Editing a minibinder against archaeal SUI1

The target is the protein translation factor SUI1 homolog from Archaea.

Target sequence: MAEDLFGLPGETDVFEEIAKSEQKIKVTTATRRYGKKITVVQGFDKHVDVKGVCKQLKQELACGGTVKGDTIELQGDHQKKIKPILVRLGFSESAITD

Starting binder sequence: DPALSEAELRRMTRAAIRELFRANKRSYKSFFKKLIRARLRRAGEKASEAEIDAEAERKLNRLEERLMRKYFERFKRAMQQ

Nothing here is measured in a lab: the structures are predicted, and each effect is judged from the computed interface.

Round 1 makes N24V, Y28R and R39Q in the binder's first helix, and the design ranks far lower than the start. Before the edits, binder N24 rests against target E11, binder Y28 covers target V14, F15 and I18, and binder R39 forms a salt bridge with target E22. The edited binder cannot be placed reliably, so its contacts are unknown. Putting a charge on a hydrophobic patch and removing a salt bridge are both plausible costs, but they cannot be separated. The start remains the reference, the design on which edits are made.

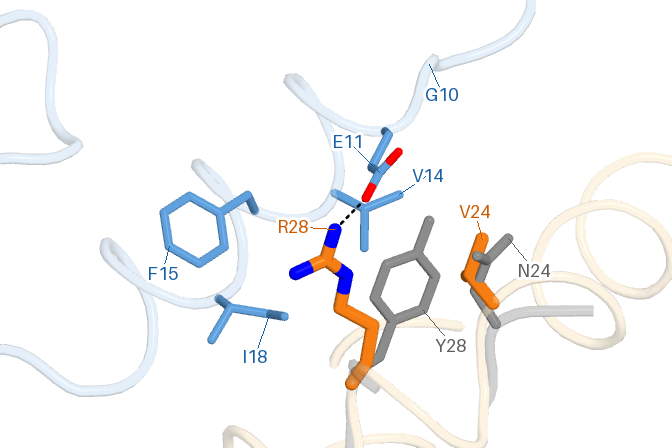
Y28R and N24V beside target G10, E11, V14, F15 and I18, with old side chains gray, new ones orange and target residues blue. The close-ups each come from a single predicted structure, whose polar contacts are dashed; the discussion ignores those that don't recur across predictions.

Round 2 makes R74K in the second helix, and the ranking is about the same. Arginine and lysine are both positive, and both only graze target G7, so the interface has little reason to change. The edit is not kept.

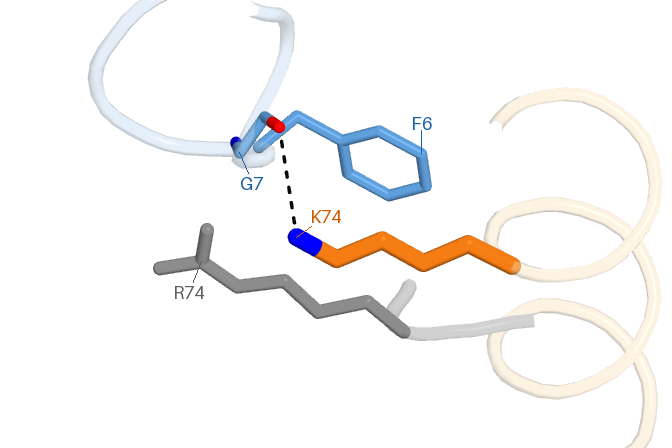
R74K near target F6 and G7.

Round 3 tries F32Y in the first helix, which comes out level with the reference. The ring still lies against target I18 and E22, and its new hydroxyl forms a hydrogen bond to target S21. That bond may simply replace one with water, for little net gain. The binder keeps F32.

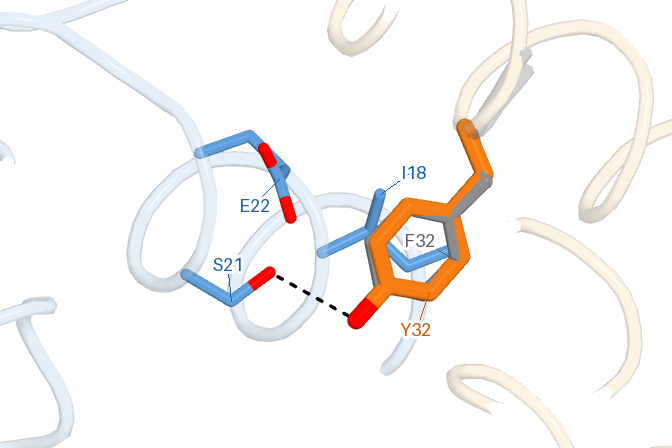
F32Y with target I18, S21 and E22.

Round 4 makes Y28F in the first helix, and the modelled interface improves. Phenylalanine retains the contacts with target V14, F15 and I18 and adds one with E11. This face of the target helix is largely hydrophobic, so a ring without a polar hydroxyl probably settles on it more easily. The Y28F design becomes the reference.

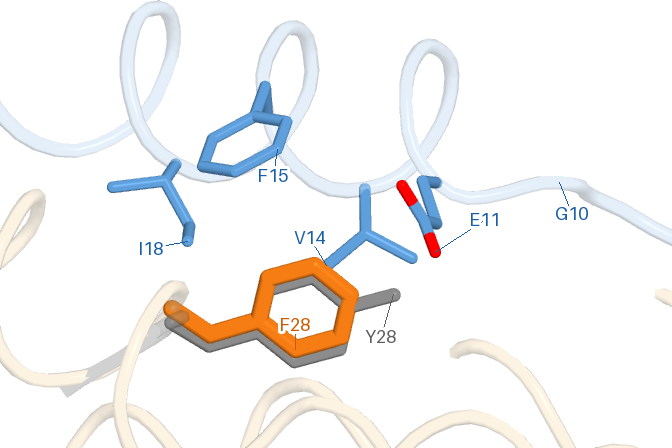
Y28F with target G10, E11, V14, F15 and I18.

Round 5 combines L20I in the first helix with K59V and L63F in the second, giving a far poorer predicted binder. In the reference, binder L20 fits against target P9, G10, E11 and V14, binder K59 pairs its charge with target E22, and binder L63 touches target E17. The variant has no dependable modelled placement. Valine cannot make the salt bridge, and both valine and isoleucine branch near the backbone, which suits helices less well. These changes or the bulkier ring at 63 could be responsible, and all three edits are dropped.

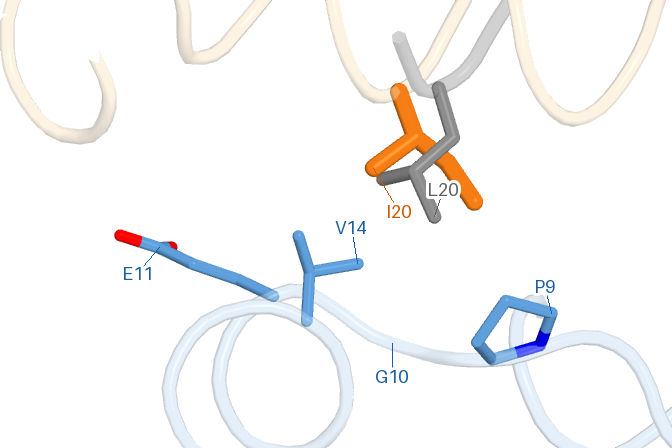
L20I beside target P9, G10, E11 and V14.

Round 6 repeats F32Y, now alongside binder F28, and again the ranking hardly moves. The contacts with target I18 and E22 persist and the hydrogen bond to target S21 reappears, so the change one helical turn away does not seem to make the hydroxyl more useful. The reference stands.

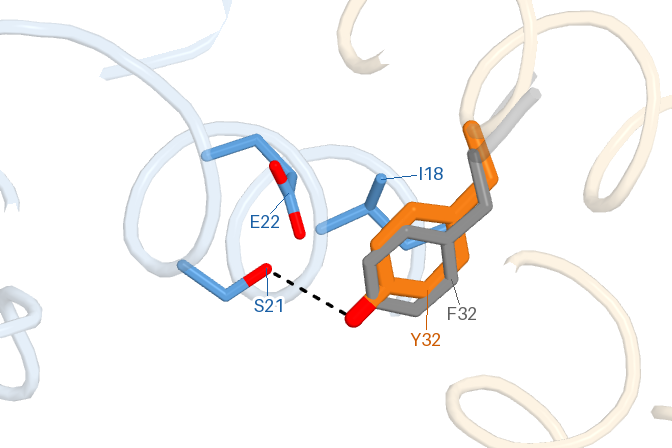
F32Y in the Y28F design, with target I18, S21 and E22.

Round 7 makes F28Y, F31Y and K59Y, and the design comes out far behind in the prediction. The two first-helix rings keep their partners, which for position 31 are target F15, I18, A19 and H47. Binder Y59 trades the salt bridge with target E22 for contacts with I18 and S21 and a hydrogen bond to the E17 backbone. Elsewhere, binder L60 reaches target I18, but target E17 loses binder L67 and its salt bridge with binder K70, and binder L20 leaves target E11. Undoing round 4 probably contributes, as may the two lost salt bridges and the extra hydroxyl at 31. None of the edits is carried forward.

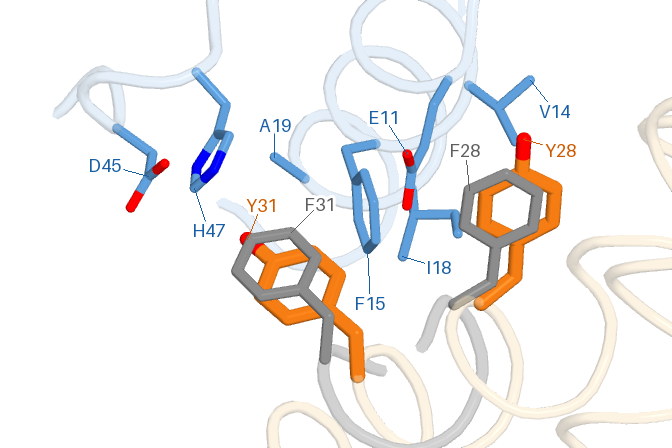
F31Y and F28Y with target E11, V14, F15, I18, A19, D45 and H47.

Round 8 tries N24H in the first helix, with no real change in the prediction. Histidine stays against target E11 and adds a hydrogen bond to it, while binder L20 loses its contact with the same residue. The gain and loss may offset each other, and the binder retains N24.

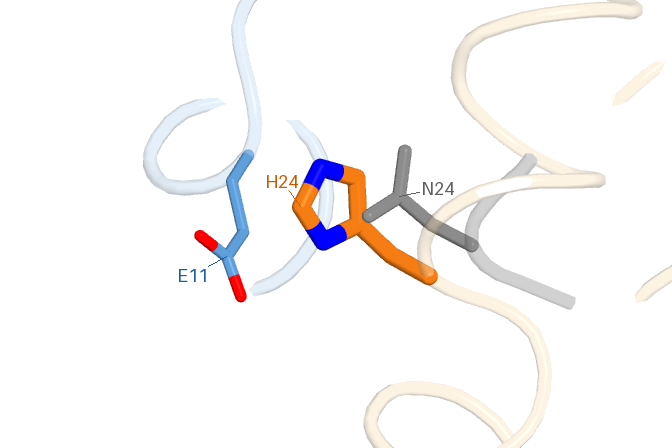
N24H beside target E11.

Round 9 makes F75N near the end of the second helix, and the design ranks about even with the reference. Phenylalanine touches target F6 and L8, whereas the smaller, polar asparagine keeps only F6. Binder L20 also loses target V14. The large ring appears dispensable against this target loop, but the reference is unchanged.

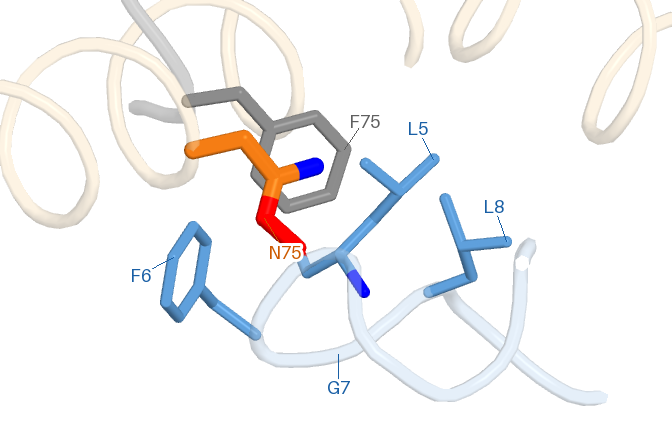
F75N along target L5, F6, G7 and L8.

Round 10 makes L20F in the first helix, and the modelled interface deteriorates. The ring meets the same target residues as leucine, P9, G10, E11 and V14, but on the other helix binder L67 loses target E17. The extra bulk may shift how the two helices sit on the target. Leucine stays.

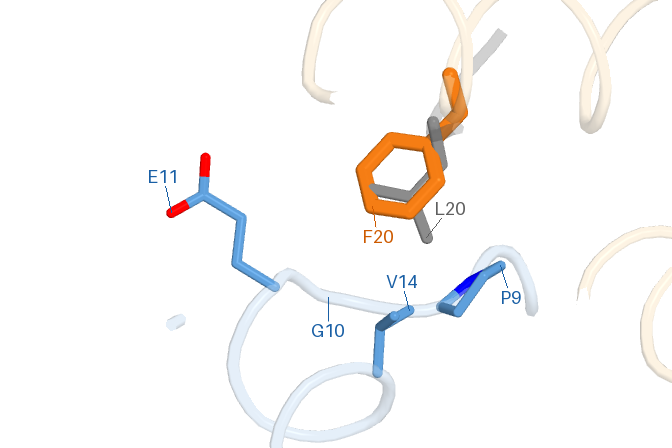
L20F with target P9, G10, E11 and V14.

Round 11 tries A16V in the first helix and ends in a virtual tie. Alanine only brushes target L8, and valine brushes L8 and P9. Meanwhile binder Y71 loses target L8 and binder F75 loses target F6. The larger side chain adds no firm contact, and it is not adopted.

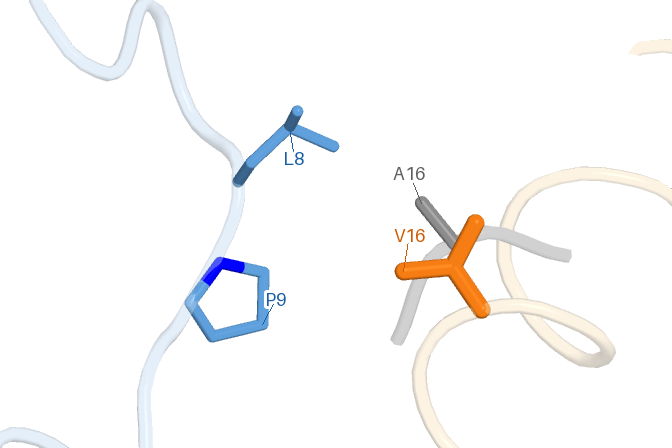
A16V near target L8 and P9.

Round 12 makes R74N, which leaves the ranking much as it is. Arginine's faint contact with target G7 gives way to no consistent contact, and binder L20 slips off target V14. Together with round 2, this suggests that position 74 needs neither length nor positive charge for the predicted interface. The edit is set aside.

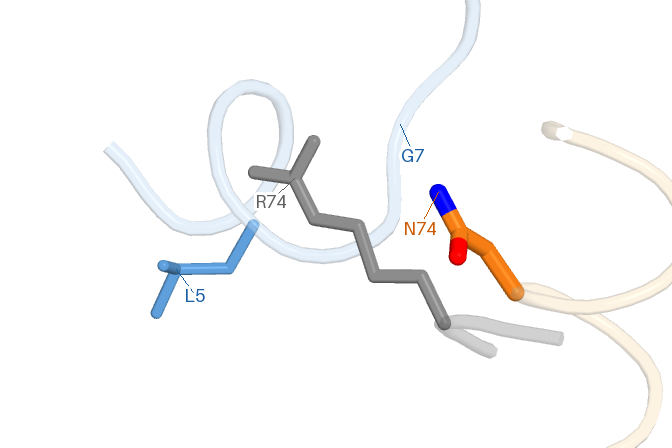
R74N near target L5 and G7.

Round 13 combines F32Y, L35W and F75N, and the result is a better predicted binder. In the first helix, binder L35 touches target I18, A19 and E22; tryptophan gives up I18 but extends to Q23 and D45. Binder Y32 again bonds to target S21. Binder N75 replaces the ring's packing against target F6 and L8 with a contact to L5 and hydrogen bonds to the backbone of F6 and G7, a natural role for an amide beside a loop. Binder L20 loses target V14, and binder F28 loses target I18. Since F32Y and F75N each change little alone, the broad tryptophan ring is a plausible contributor, but L35W is not tested alone and the edits may depend on one another. All three enter the new reference.

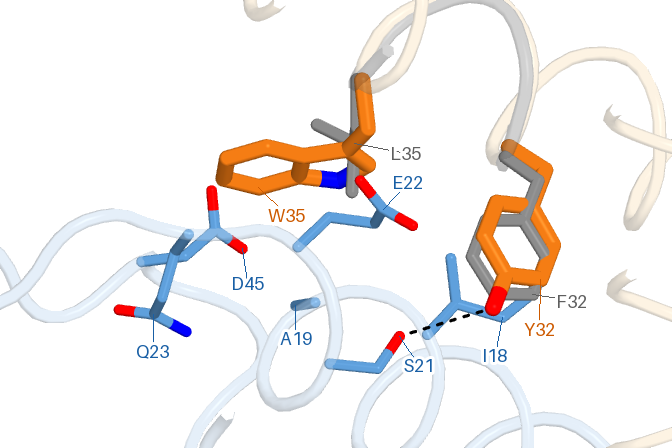
L35W and F32Y with target I18, A19, S21, E22, Q23 and D45.

Round 14 makes A16L, and the design is neither ahead nor behind. In this reference alanine already sits against target L8, and leucine finds no further partner, while binder N75 loses target L5. As with valine, extra size seems to bring nothing, so the binder keeps A16.

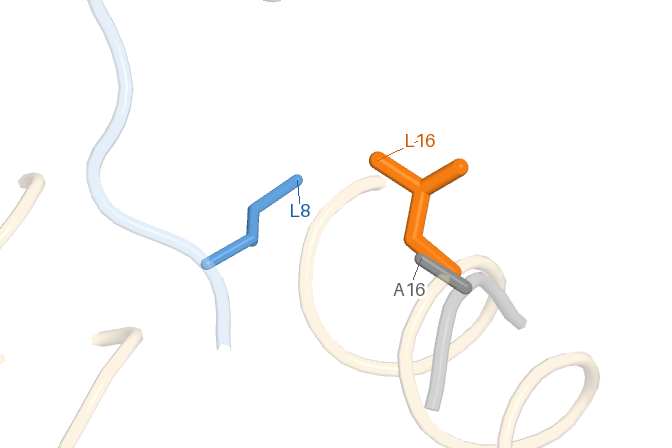
A16L beside target L8.

Round 15 tries W35H, which ranks lower. Histidine holds on to target A19 and E22 but no longer reaches Q23 or D45. Binder R42 gains a hydrogen bond to the backbone of target E22 and moves away from the like charge of target K24, yet these apparently helpful changes do not compensate. The result supports the inference that the larger, more hydrophobic ring matters here. W35 stays in the reference.

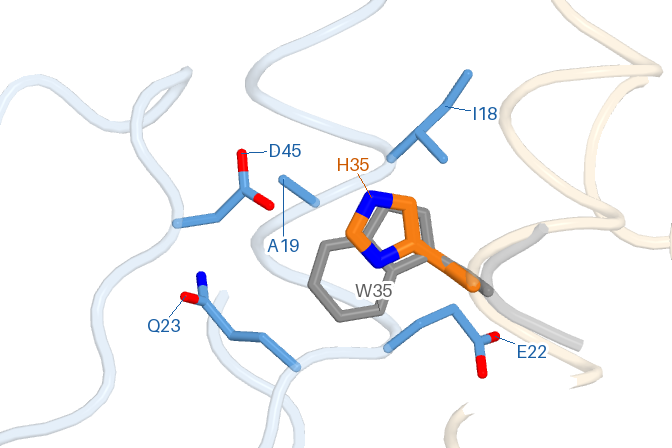
W35H with target I18, A19, E22, Q23 and D45.

Round 16 makes T13V in the first helix, and the prediction is essentially unchanged. Threonine skims target L5 and L8, while valine, with a methyl in place of the hydroxyl, sits more firmly against L8. So small a hydrophobic gain is perhaps too little to matter, and the edit is not kept.

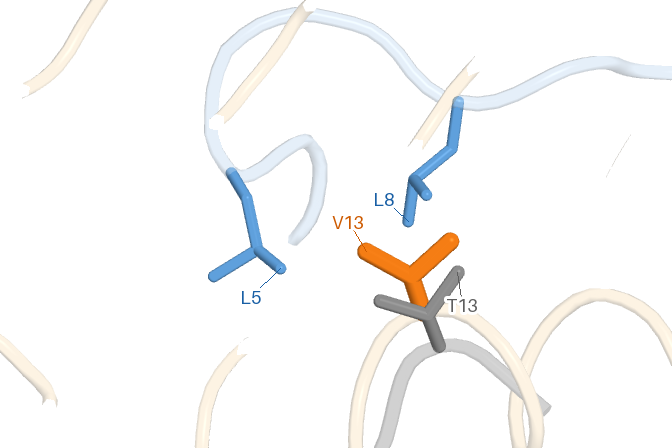
T13V near target L5 and L8.

The best design is the one from round 13. It carries Y28F, F32Y, L35W and F75N, ranks far higher than the start and has a confidently predicted interface.

Final binder sequence: DPALSEAELRRMTRAAIRELFRANKRSFKSFYKKWIRARLRRAGEKASEAEIDAEAERKLNRLEERLMRKYFERNKRAMQQ

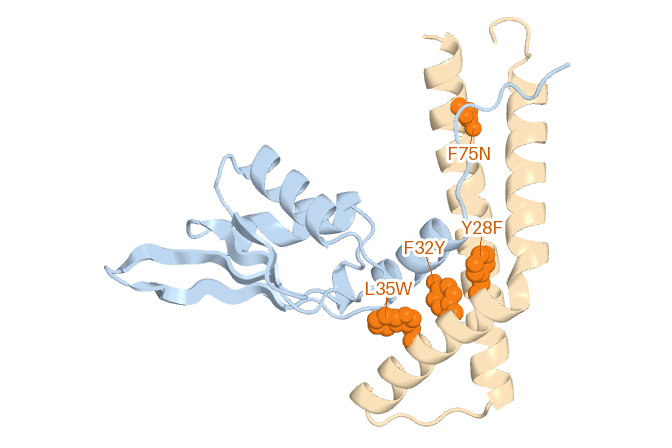
The final complex, with the target pale blue, the binder pale orange and the side chains from Y28F, F32Y, L35W and F75N as orange spheres.

Against this target, the predictions favor a row of aromatic side chains on the binder's first helix, laid along the target helix from E11 to E22. Position 28 does better with phenylalanine than tyrosine beside target V14 and F15. Binder F31 covers target F15, I18, A19 and H47, and position 32 accepts phenylalanine or tyrosine in single edits, with tyrosine in the best design. Position 35 favors tryptophan, which reaches target Q23 and D45, over histidine.

Along the target loop from L5 to G10, the predictions favor leucine over phenylalanine at binder position 20, with binder I17 and Y71 supplying further packing. Alanine suffices at 16, asparagine at 75 can bond to the loop's backbone, and the edits at 13, 24 and 74 make little difference. On the second helix, the favored design keeps positive side chains facing the target's glutamates: binder K59 with target E22, and binder R66 and K70 with target E17.

The clearest things to avoid are a bulky ring at 20 and a small polar ring at 35. A charge at 28 and the removal of salt bridges also look risky. Every large predicted decline involves replacing a positive partner of target E22, though always together with other edits, so that link remains an inference.